Scientist: The site on this Paucidesulfovibrio shikimate kinase mixes greasy methionines and leucines with charged side chains. How does a 79-residue minibinder cover the one kind while accommodating the other?

Target: MRRTNIDADQVKKVEVEEPDQTRVYNGGPGEPAVRSAGKSVFFIGPEGSGRREVGRILAARLKLGFVEIADAAALQSALDGDRVVASVDKELLQDEALASTLNAGGVVFYTMAGVQAVAEARGLVVDEECKRRIFAEIDEWEPVFMRMLHFLLPGGLSAEATAASAADKLYMVR

Starting binder: SEAEREESRRIAREAKEEAKEFIRSVDPDVADDEVKDVYLEDIENLDYDNPRRAKRQAEWLLREFLDVAEERARRRRRR

Modelled complex:
């Protein structure tokens, strides 16, 4: 790793230019960090990632309602209404205009999950073929999430610990 | 094979340690302790099961760390 006397603005500009210009516009690199005050909070991830459980715990902590969003109308209603915590079905995010609207209007957390955790949450027998299929699904969907999320939440933690991490990140950028 | 799995775990572990060292080394004026502590914990919690994924996620967390640190520093300057 390099020395720390380079300020964050210069490190960021160098990293953006070095990874090739294509990244600058798909993940929203370095544009104003999201501010969480007053915004609804959205959890995305594959089935079995824990996004609903984490969302419910966070909603309870923040004294907000929790909703599950399965279509574009519900998403728009959540963005237009009183502040909520929500889970979002990942299939909605393939629509780039909808994903962009969500990114602009809310705070988006991706609940990562390891292959073992996803398999167990889905009630599957974990063998090499199961692992290969789940890895392939994650490889397919992760670019969709990474283009429009604000925050990652690493897997391997309890839902309670993951919700606490989300709360910390909301506080940091309030 | 088991040898391939061991090599993969070693690569992932090295990527995580490099990321943590980078975060620790950033000037306190650039990144405050609150932001450092959050991202050090995130890096530590990354899953070793897929080393390419762990490395990719560590790189994204470092970018997230820098974005958050930069915005917090900008807010301090405006005050």
């Amino acid at each position: 790793m390099r020395r720390t006397n380079i300020d964050a603005d210069q490190v960021k500009k160098v990293e953006v230019e070095e990874p090739d210009q294509t990244r600058v516009y798909n993940g929203g690199p370095g544009e104003p960090a999201v501010r969480s005050a007053g915004k609804s909070v959205f959890f995305i991830g594959p089935e079995g990632s824990g996004r609903r459980e984490v969302g419910r715990i966070l909603a309870a902590r923040l004294k907000l309602g929790f909703v599950e969003i399965a279509d574009a109308a519900a998403l728009q209603s959540a963005l237009d209404g009183d502040r909520v915590v929500a889970s979002v079905d990942k299939e909605l995010l393939q629509d780039e205009a909808l994903a962009s609207t969500l990114n602009a209007g809310g705070v988006v957390f991706y609940t990562m999950a390891g292959v073992q955790a996803v398999a167990e949450a889905r009630g599957l027998v974990v063998d090499e073929e199961c692992k290969r299929r789940i890895f392939a699904e994650i490889d397919e969907w992760e670019p969709v999430f990474m283009r429009m999320l604000h925050f990652l939440l690493p897997g391997g933690l309890s839902a309670e610990a993951t919700a606490a991490s989300a709360a910390d990140k909301l506080y940091m950028v309030r | 094979s088991e040898a391939e799995r061991e090599e993969s775990r070693r690569i992932a572990r090295e990527a995580k340690e490099e990321a943590k060292e980078f975060i620790r080394s950033v000037d306190p004026d650039v990144a405050d302790d609150e932001v450092k502590d959050v991202y050090l914990e995130d890096i530590e919690n990354l899953d070793y099961d897929n080393p390419r994924r762990a490395k990719r996620q560590a790189e994204w967390l470092l970018r997230e760390f820098l974005d958050v640190a930069e915005e917090r520093a900008r807010r301090r300057r405006r005050r």

Colleague: All structures and outcomes here are computed, with no assay behind them. Changes are always in the binder, and the contact partners we name are the target's. Each step is compared with the reference, the best design so far.

Scientist: Binder Leu61, in helix 3, touches target Leu152, while Arg52 has no steady partner. If I introduce R52Q and L61K, does binding go down?

Colleague: Yes, it is predicted to drop. Lys61 hydrogen-bonds to the Leu152 backbone but sits near Lys169, so repulsion may contribute.

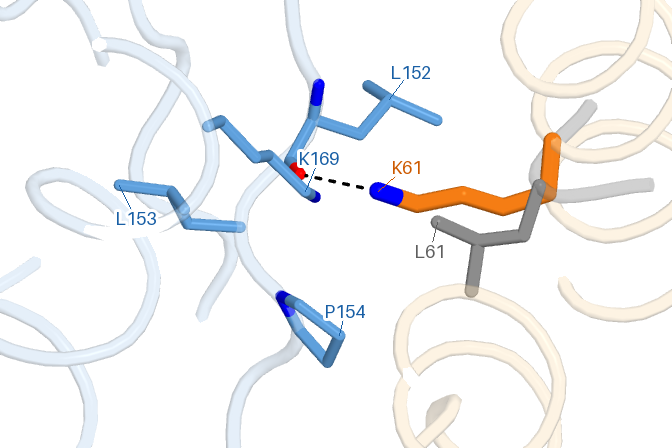
L61K near target Leu152 and Lys169, with the old side chain gray, the new orange and target residues blue. Dashes in these pictures mark polar contacts in a single prediction; a bond that most other predictions lack is treated as absent in the text.

Scientist: Arg56 pairs with Glu142, Arg75 and Arg78 lie near Arg35, and Asp27 is free. Predict the outcome of D27E, R56M, R75E and R78L.

Colleague: Complex formation is predicted to be about the same, so the reference stays. Glu75 gains a salt bridge to Arg35 while Met56 loses the one to Glu142, possibly an even trade.

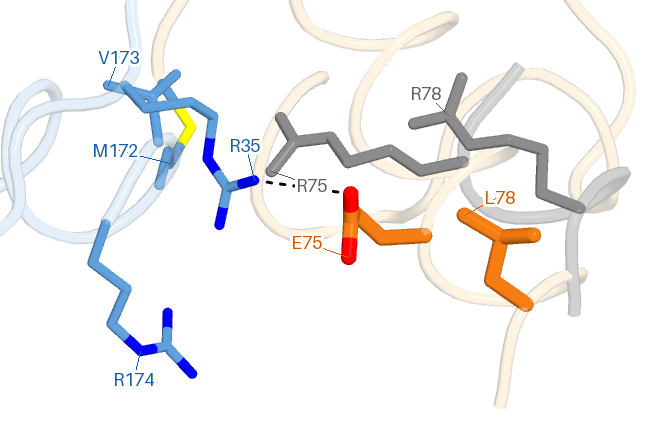
R75E and R78L near target Arg35 and Arg174.

Scientist: Arg63 lies against Arg23. Glu64 touches Phe151, hydrogen-bonds to the Leu152 backbone and pairs with Lys169. Explain what R63F and E64M do.

Colleague: They leave predicted binding essentially unchanged. Phe63 meets Val16 and Glu18, and Met64 spreads from Leu149 to Leu152. Nonpolar contact may offset the lost polar bonds.

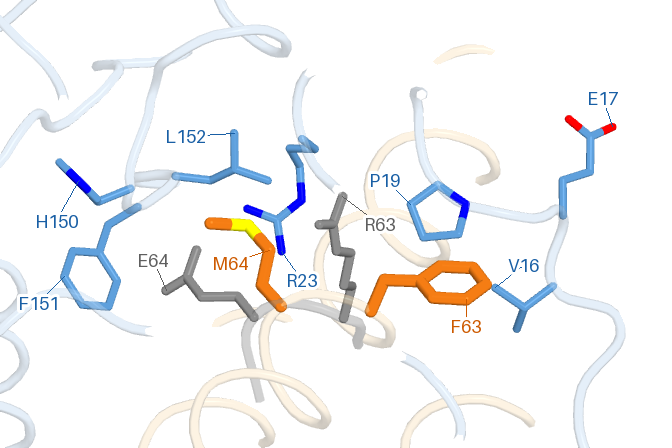
E64M and R63F near target Val16, Phe151 and Leu152.

Scientist: Gln57 touches Met112 and hydrogen-bonds to Glu142, Trp60 covers Met146, Arg72 bonds to the Met172 backbone, and Val30 is free. Do V30I, Q57N, W60F and R72Q lower binding?

Colleague: No, it holds steady in the model. Asn57 loses the Glu142 bond, Phe60 adds Leu149 and Leu152, and Gln72 keeps the backbone bond. These look like tolerable substitutes.

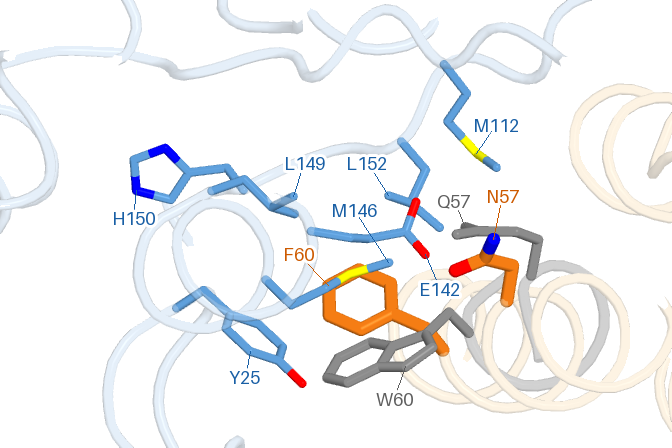
W60F and Q57N near target Met112, Met146 and Leu152.

Scientist: Asp42, in helix 2, touches Pro154 and pairs with Lys169. Predict the outcome of D42V with Q57K, L61M and R72K.

Colleague: Complex formation is predicted to be strongly disfavored. Met61 keeps Leu152, but Val42 loses the salt bridge, and Lys57 and Lys72 lose their hydrogen bonds. Any of these losses could contribute.

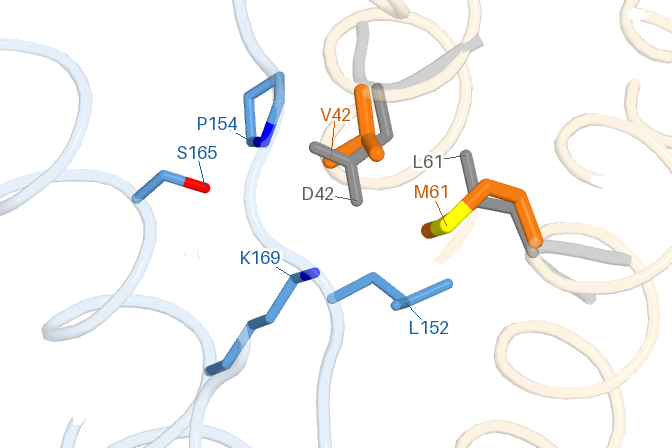
D42V and L61M near target Leu152, Pro154 and Lys169.

Scientist: Tyr39, like Asp42, contacts Lys169, whereas Ser25 and Val30 have no steady partners. Explain what S25E, V30I, Y39R and D42N do.

Colleague: They severely impair predicted binding, and the binder docks differently. Arg39 grazes Leu149, and Asn42 bonds to the His150 and Leu152 backbones. Losing an acid and adding a base probably makes Lys169 a poor neighbor.

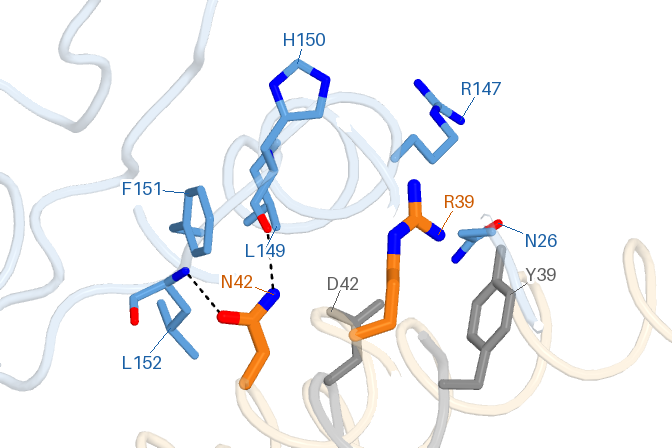
D42N and Y39R near target Leu149, His150 and Leu152, with the old binder overlaid on the new pose.

Scientist: Neither Ser25 nor Arg77 steadily contacts the target. If I introduce S25A and R77Y, does binding go down?

Colleague: No, it is expected to hold. Neither replacement finds a partner, which probably explains the indifference.

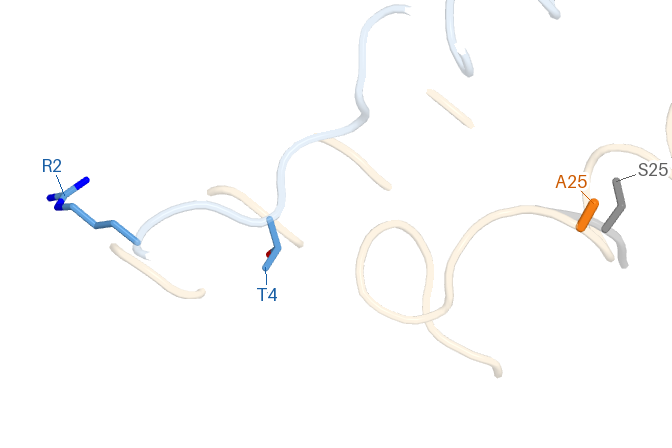
S25A with target Arg2 and Thr4.

Scientist: Arg53 hydrogen-bonds to Tyr110 and the Ala113 backbone, touches Ile138 and pairs with Glu142. Val68 rests against Met172 and Val173. Predict the outcome of R53M and V68P.

Colleague: The prediction turns sharply against the complex. Met53 merely touches Glu142, and Pro68 moves to Tyr25 and Pro32. A polar network disappears and proline may distort helix 3, but the effects cannot be separated.

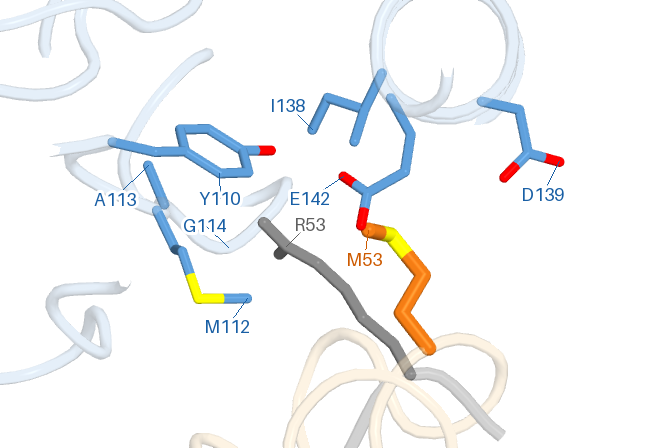
R53M near target Tyr110, Ala113 and Glu142.

Scientist: Asn50, in a loop, touches Phe135, and Trp60 covers Met146. Explain what N50S and W60F do.

Colleague: Modelled binding stays about level. Ser50 hardly reaches Phe135, while Phe60 adds Tyr25, Leu149 and Leu152. The smaller ring seems to fit, without a net gain here.

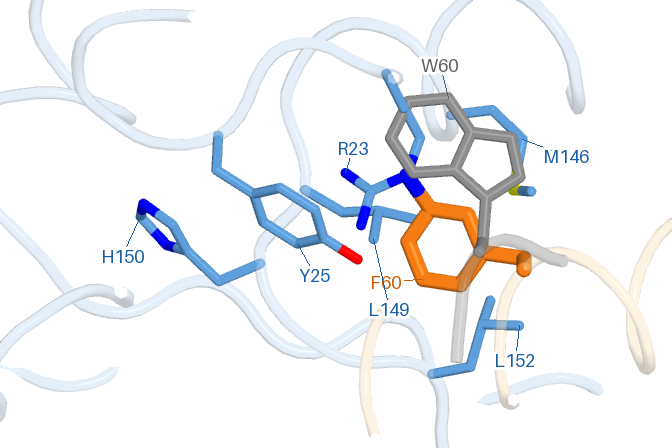
W60F near target Met146, Leu149 and Leu152.

Scientist: Asp42 pairs with Lys169, and Glu71 touches Ala33 and pairs with Arg35. Do D42I and E71D lower binding?

Colleague: Yes, predicted binding falls. Asp71 keeps its salt bridge, while Ile42 retains only Pro154. Each replacement of Asp42 so far loses the Lys169 pairing in a poorer design, suggesting that the charge matters.

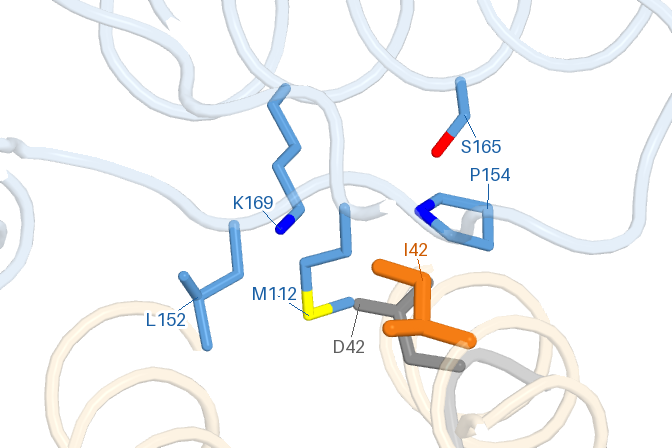
D42I near target Pro154 and Lys169.

Scientist: Leu61 and Glu64 both contact Leu152, Glu71 pairs with Arg35, and Ile23 is free. Predict the outcome of I23V, L61F, E64P and E71D.

Colleague: Complex formation is predicted to suffer greatly. Phe61 adds Met112 and Pro154, and Asp71 keeps Arg35, but Pro64 touches only Tyr25. Lacking a backbone NH, proline may also disrupt the helix.

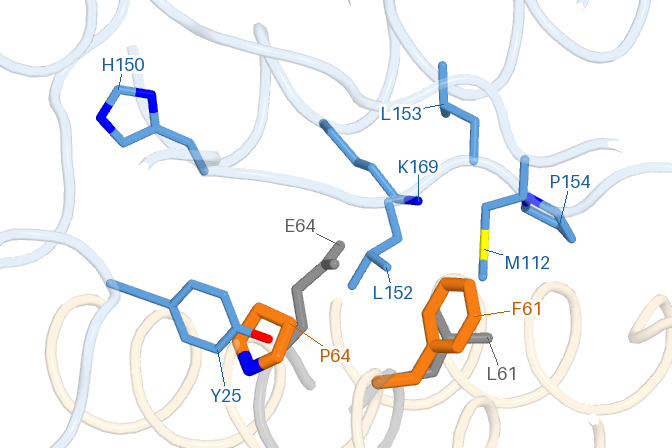
E64P and L61F near target Tyr25, Leu152 and Lys169.

Scientist: Gln57 contacts Met112 and Glu142, and Asp67 only brushes Ala33. Explain what Q57A and D67M do.

Colleague: They enhance predicted binding, and this becomes the reference. Ala57 keeps Met112, and Met67 reaches Val34 and Phe151. The binder resettles, letting its Tyr48 hydrogen-bond to the Met112 and Gly155 backbones. Methionine plausibly suits that greasy patch better than aspartate, though both changes may contribute.

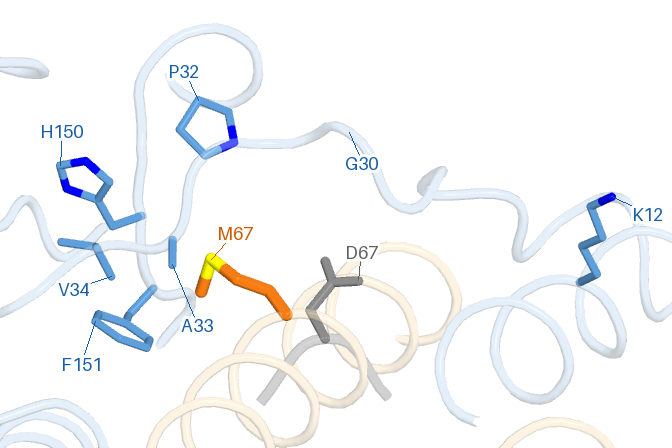
D67M near target Ala33, Val34 and Phe151.

Scientist: Val35 touches Met172, Glu64 still pairs with Lys169, and Ala15 and Glu59 are free. If I introduce A15E, V35F, E59N and E64K, does binding go down?

Colleague: Yes, the model has it dropping. Phe35 scarcely reaches Met172, and Lys64 has no steady partner. Since methionine at 64 is tolerated, the trouble may be positive charge near Lys169, or the bulk at 35.

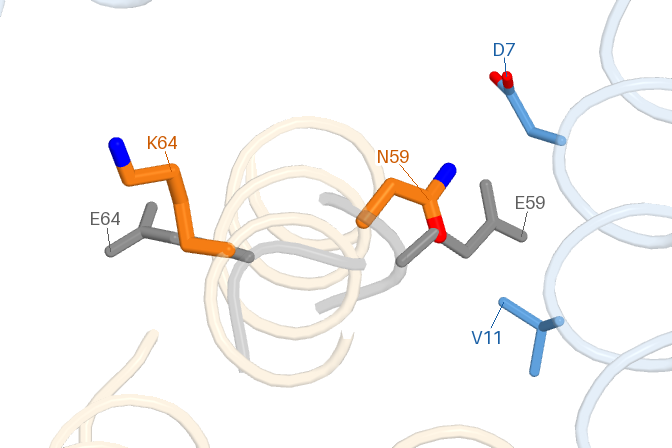
E64K and E59N with target Asp7 and Val11, the old binder overlaid on the new pose.

Scientist: Tyr48 bonds to the Met112 and Gly155 backbones, Ala57 touches Met112, and Glu59 and Arg77 are free. Predict the outcome of Y48F, A57V, E59G and R77Y.

Colleague: Complex formation is predicted to be largely unaffected. Val57 keeps Met112 and Gly59 grazes Val16, but Phe48 loses its contacts. Those hydrogen bonds may be dispensable, or offset by new contacts elsewhere.

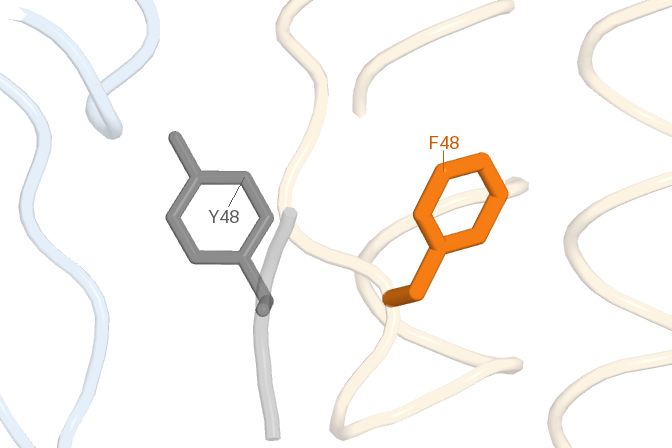
Y48F, with the old binder overlaid on the new pose and no target residue close enough to draw.

Scientist: Asn45 skims Gly155 and Leu157, and Trp60 now covers Met146, Leu149 and Leu152. Glu71 pairs with Arg35, and Asp37 is free. Explain what D37E, N45L, W60F and E71V do.

Colleague: They strengthen predicted binding, so all four carry forward in the reference. Leu45 lies against Pro154 and Leu157, Phe60 adds His150, and Val71 touches Ala33, Arg35 and Val173 without the salt bridge. Broader nonpolar coverage is a likely reason, though W60F brings no gain in its earlier combinations.

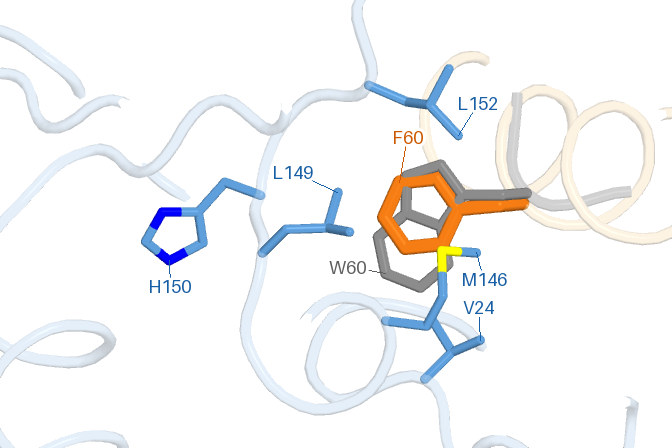
W60F near target Met146, Leu149, His150 and Leu152.

Scientist: Ala57 sits against Met112, and Val68 against Met172 and Val173. Do A57L and V68Y lower binding?

Colleague: Yes, steeply, by prediction. Leu57 adds Met146, and Tyr68 trades Met172 for Ala33 and Phe151. Binder Tyr48 and Arg53 both lose Met112, so the extra bulk may push neighbors out of place.

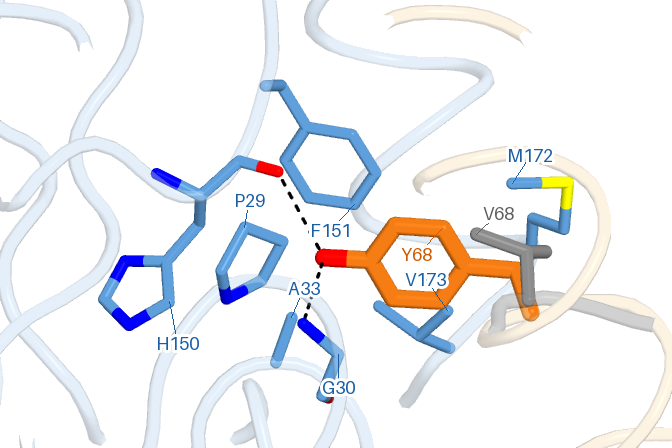
V68Y near target Phe151, Met172 and Val173, with the old binder overlaid on the new pose.

Scientist: Val38 touches Met172, and Arg75 lies near Arg35 and Arg174. Predict the outcome of V38F and R75E.

Colleague: The computed result is much the same, so neither is kept. Phe38 adds Asp168 and Lys169, and Glu75 pairs with Arg35. The contacts don't explain why nothing improves.

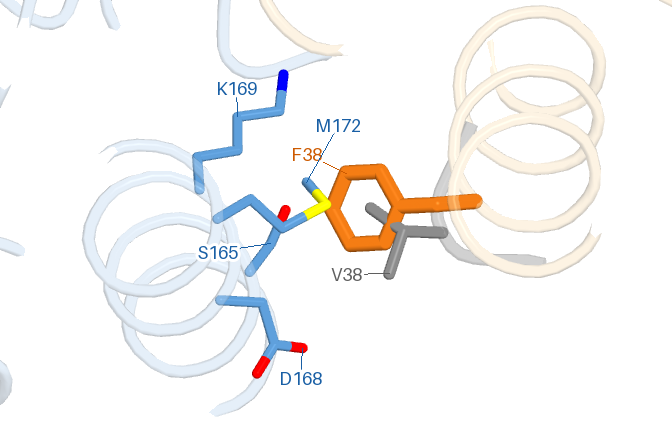
V38F near target Asp168, Lys169 and Met172.

Scientist: Val35 touches Met172 and Tyr39 touches Lys169. Arg56 skims Glu142 and Met146, and Arg63 skims Gly28. Explain what V35A, Y39D, R56E and R63M do.

Colleague: They greatly impair predicted binding. Glu56 meets Met146 and Met63 meets Val11, but Ala35 and Asp39 lose contact. Helix 2 probably loses some of its grip, and Glu56 may also repel Glu142.

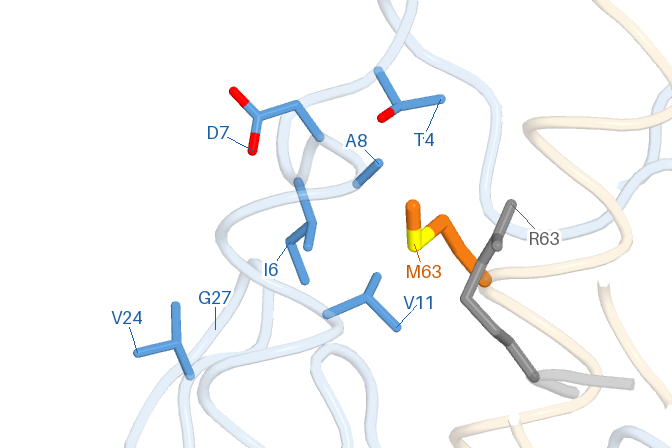
R63M near target Val11, Val24 and Gly27.

Scientist: Which design is best overall?

Colleague: The one carrying D37E, N45L, Q57A, W60F, D67M and E71V. It is predicted to bind better than the start, with a confidently modelled interface.

Final binder: SEAEREESRRIAREAKEEAKEFIRSVDPDVADDEVKEVYLEDIELLDYDNPRRAKRAAEFLLREFLMVAEVRARRRRRR

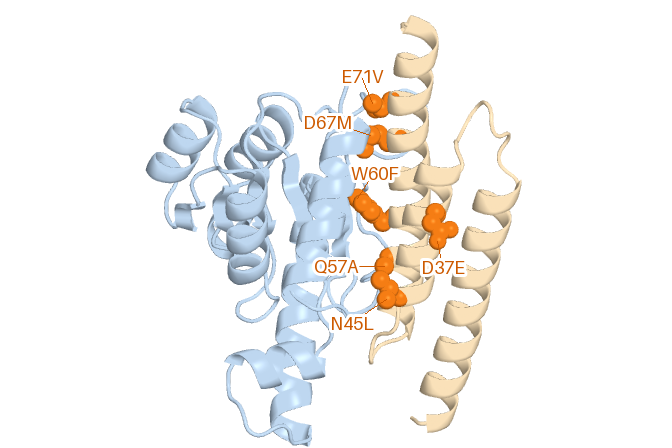
The final complex, with the target pale blue, the binder pale orange and side chains that differ from the start as orange spheres.

Scientist: So what does this target want from a binder?

Colleague: The predictions favor nonpolar coverage around a few charged anchors, though grouped changes make each assignment an inference. On helix 2, they favor Val35 against Met172, Tyr39 and an acidic Asp42 at Lys169, and Leu45 over Pro154 and Leu157. On helix 3, they favor Arg53 at Glu142, a small residue at 57 beside Met112, an aromatic at 60 over Met146, and Leu61 against Leu152. Farther along, Glu64 pairs with Lys169, though methionine is tolerated, Met67 covers Val34 and Phe151, and compact valines at 68 and 71 meet Val173.

They disfavor positive charge near Lys169, proline within helix 3, and the pairing of larger side chains at 57 and 68. Extra contacts alone, even a salt bridge to Arg35, do not ensure better predicted binding.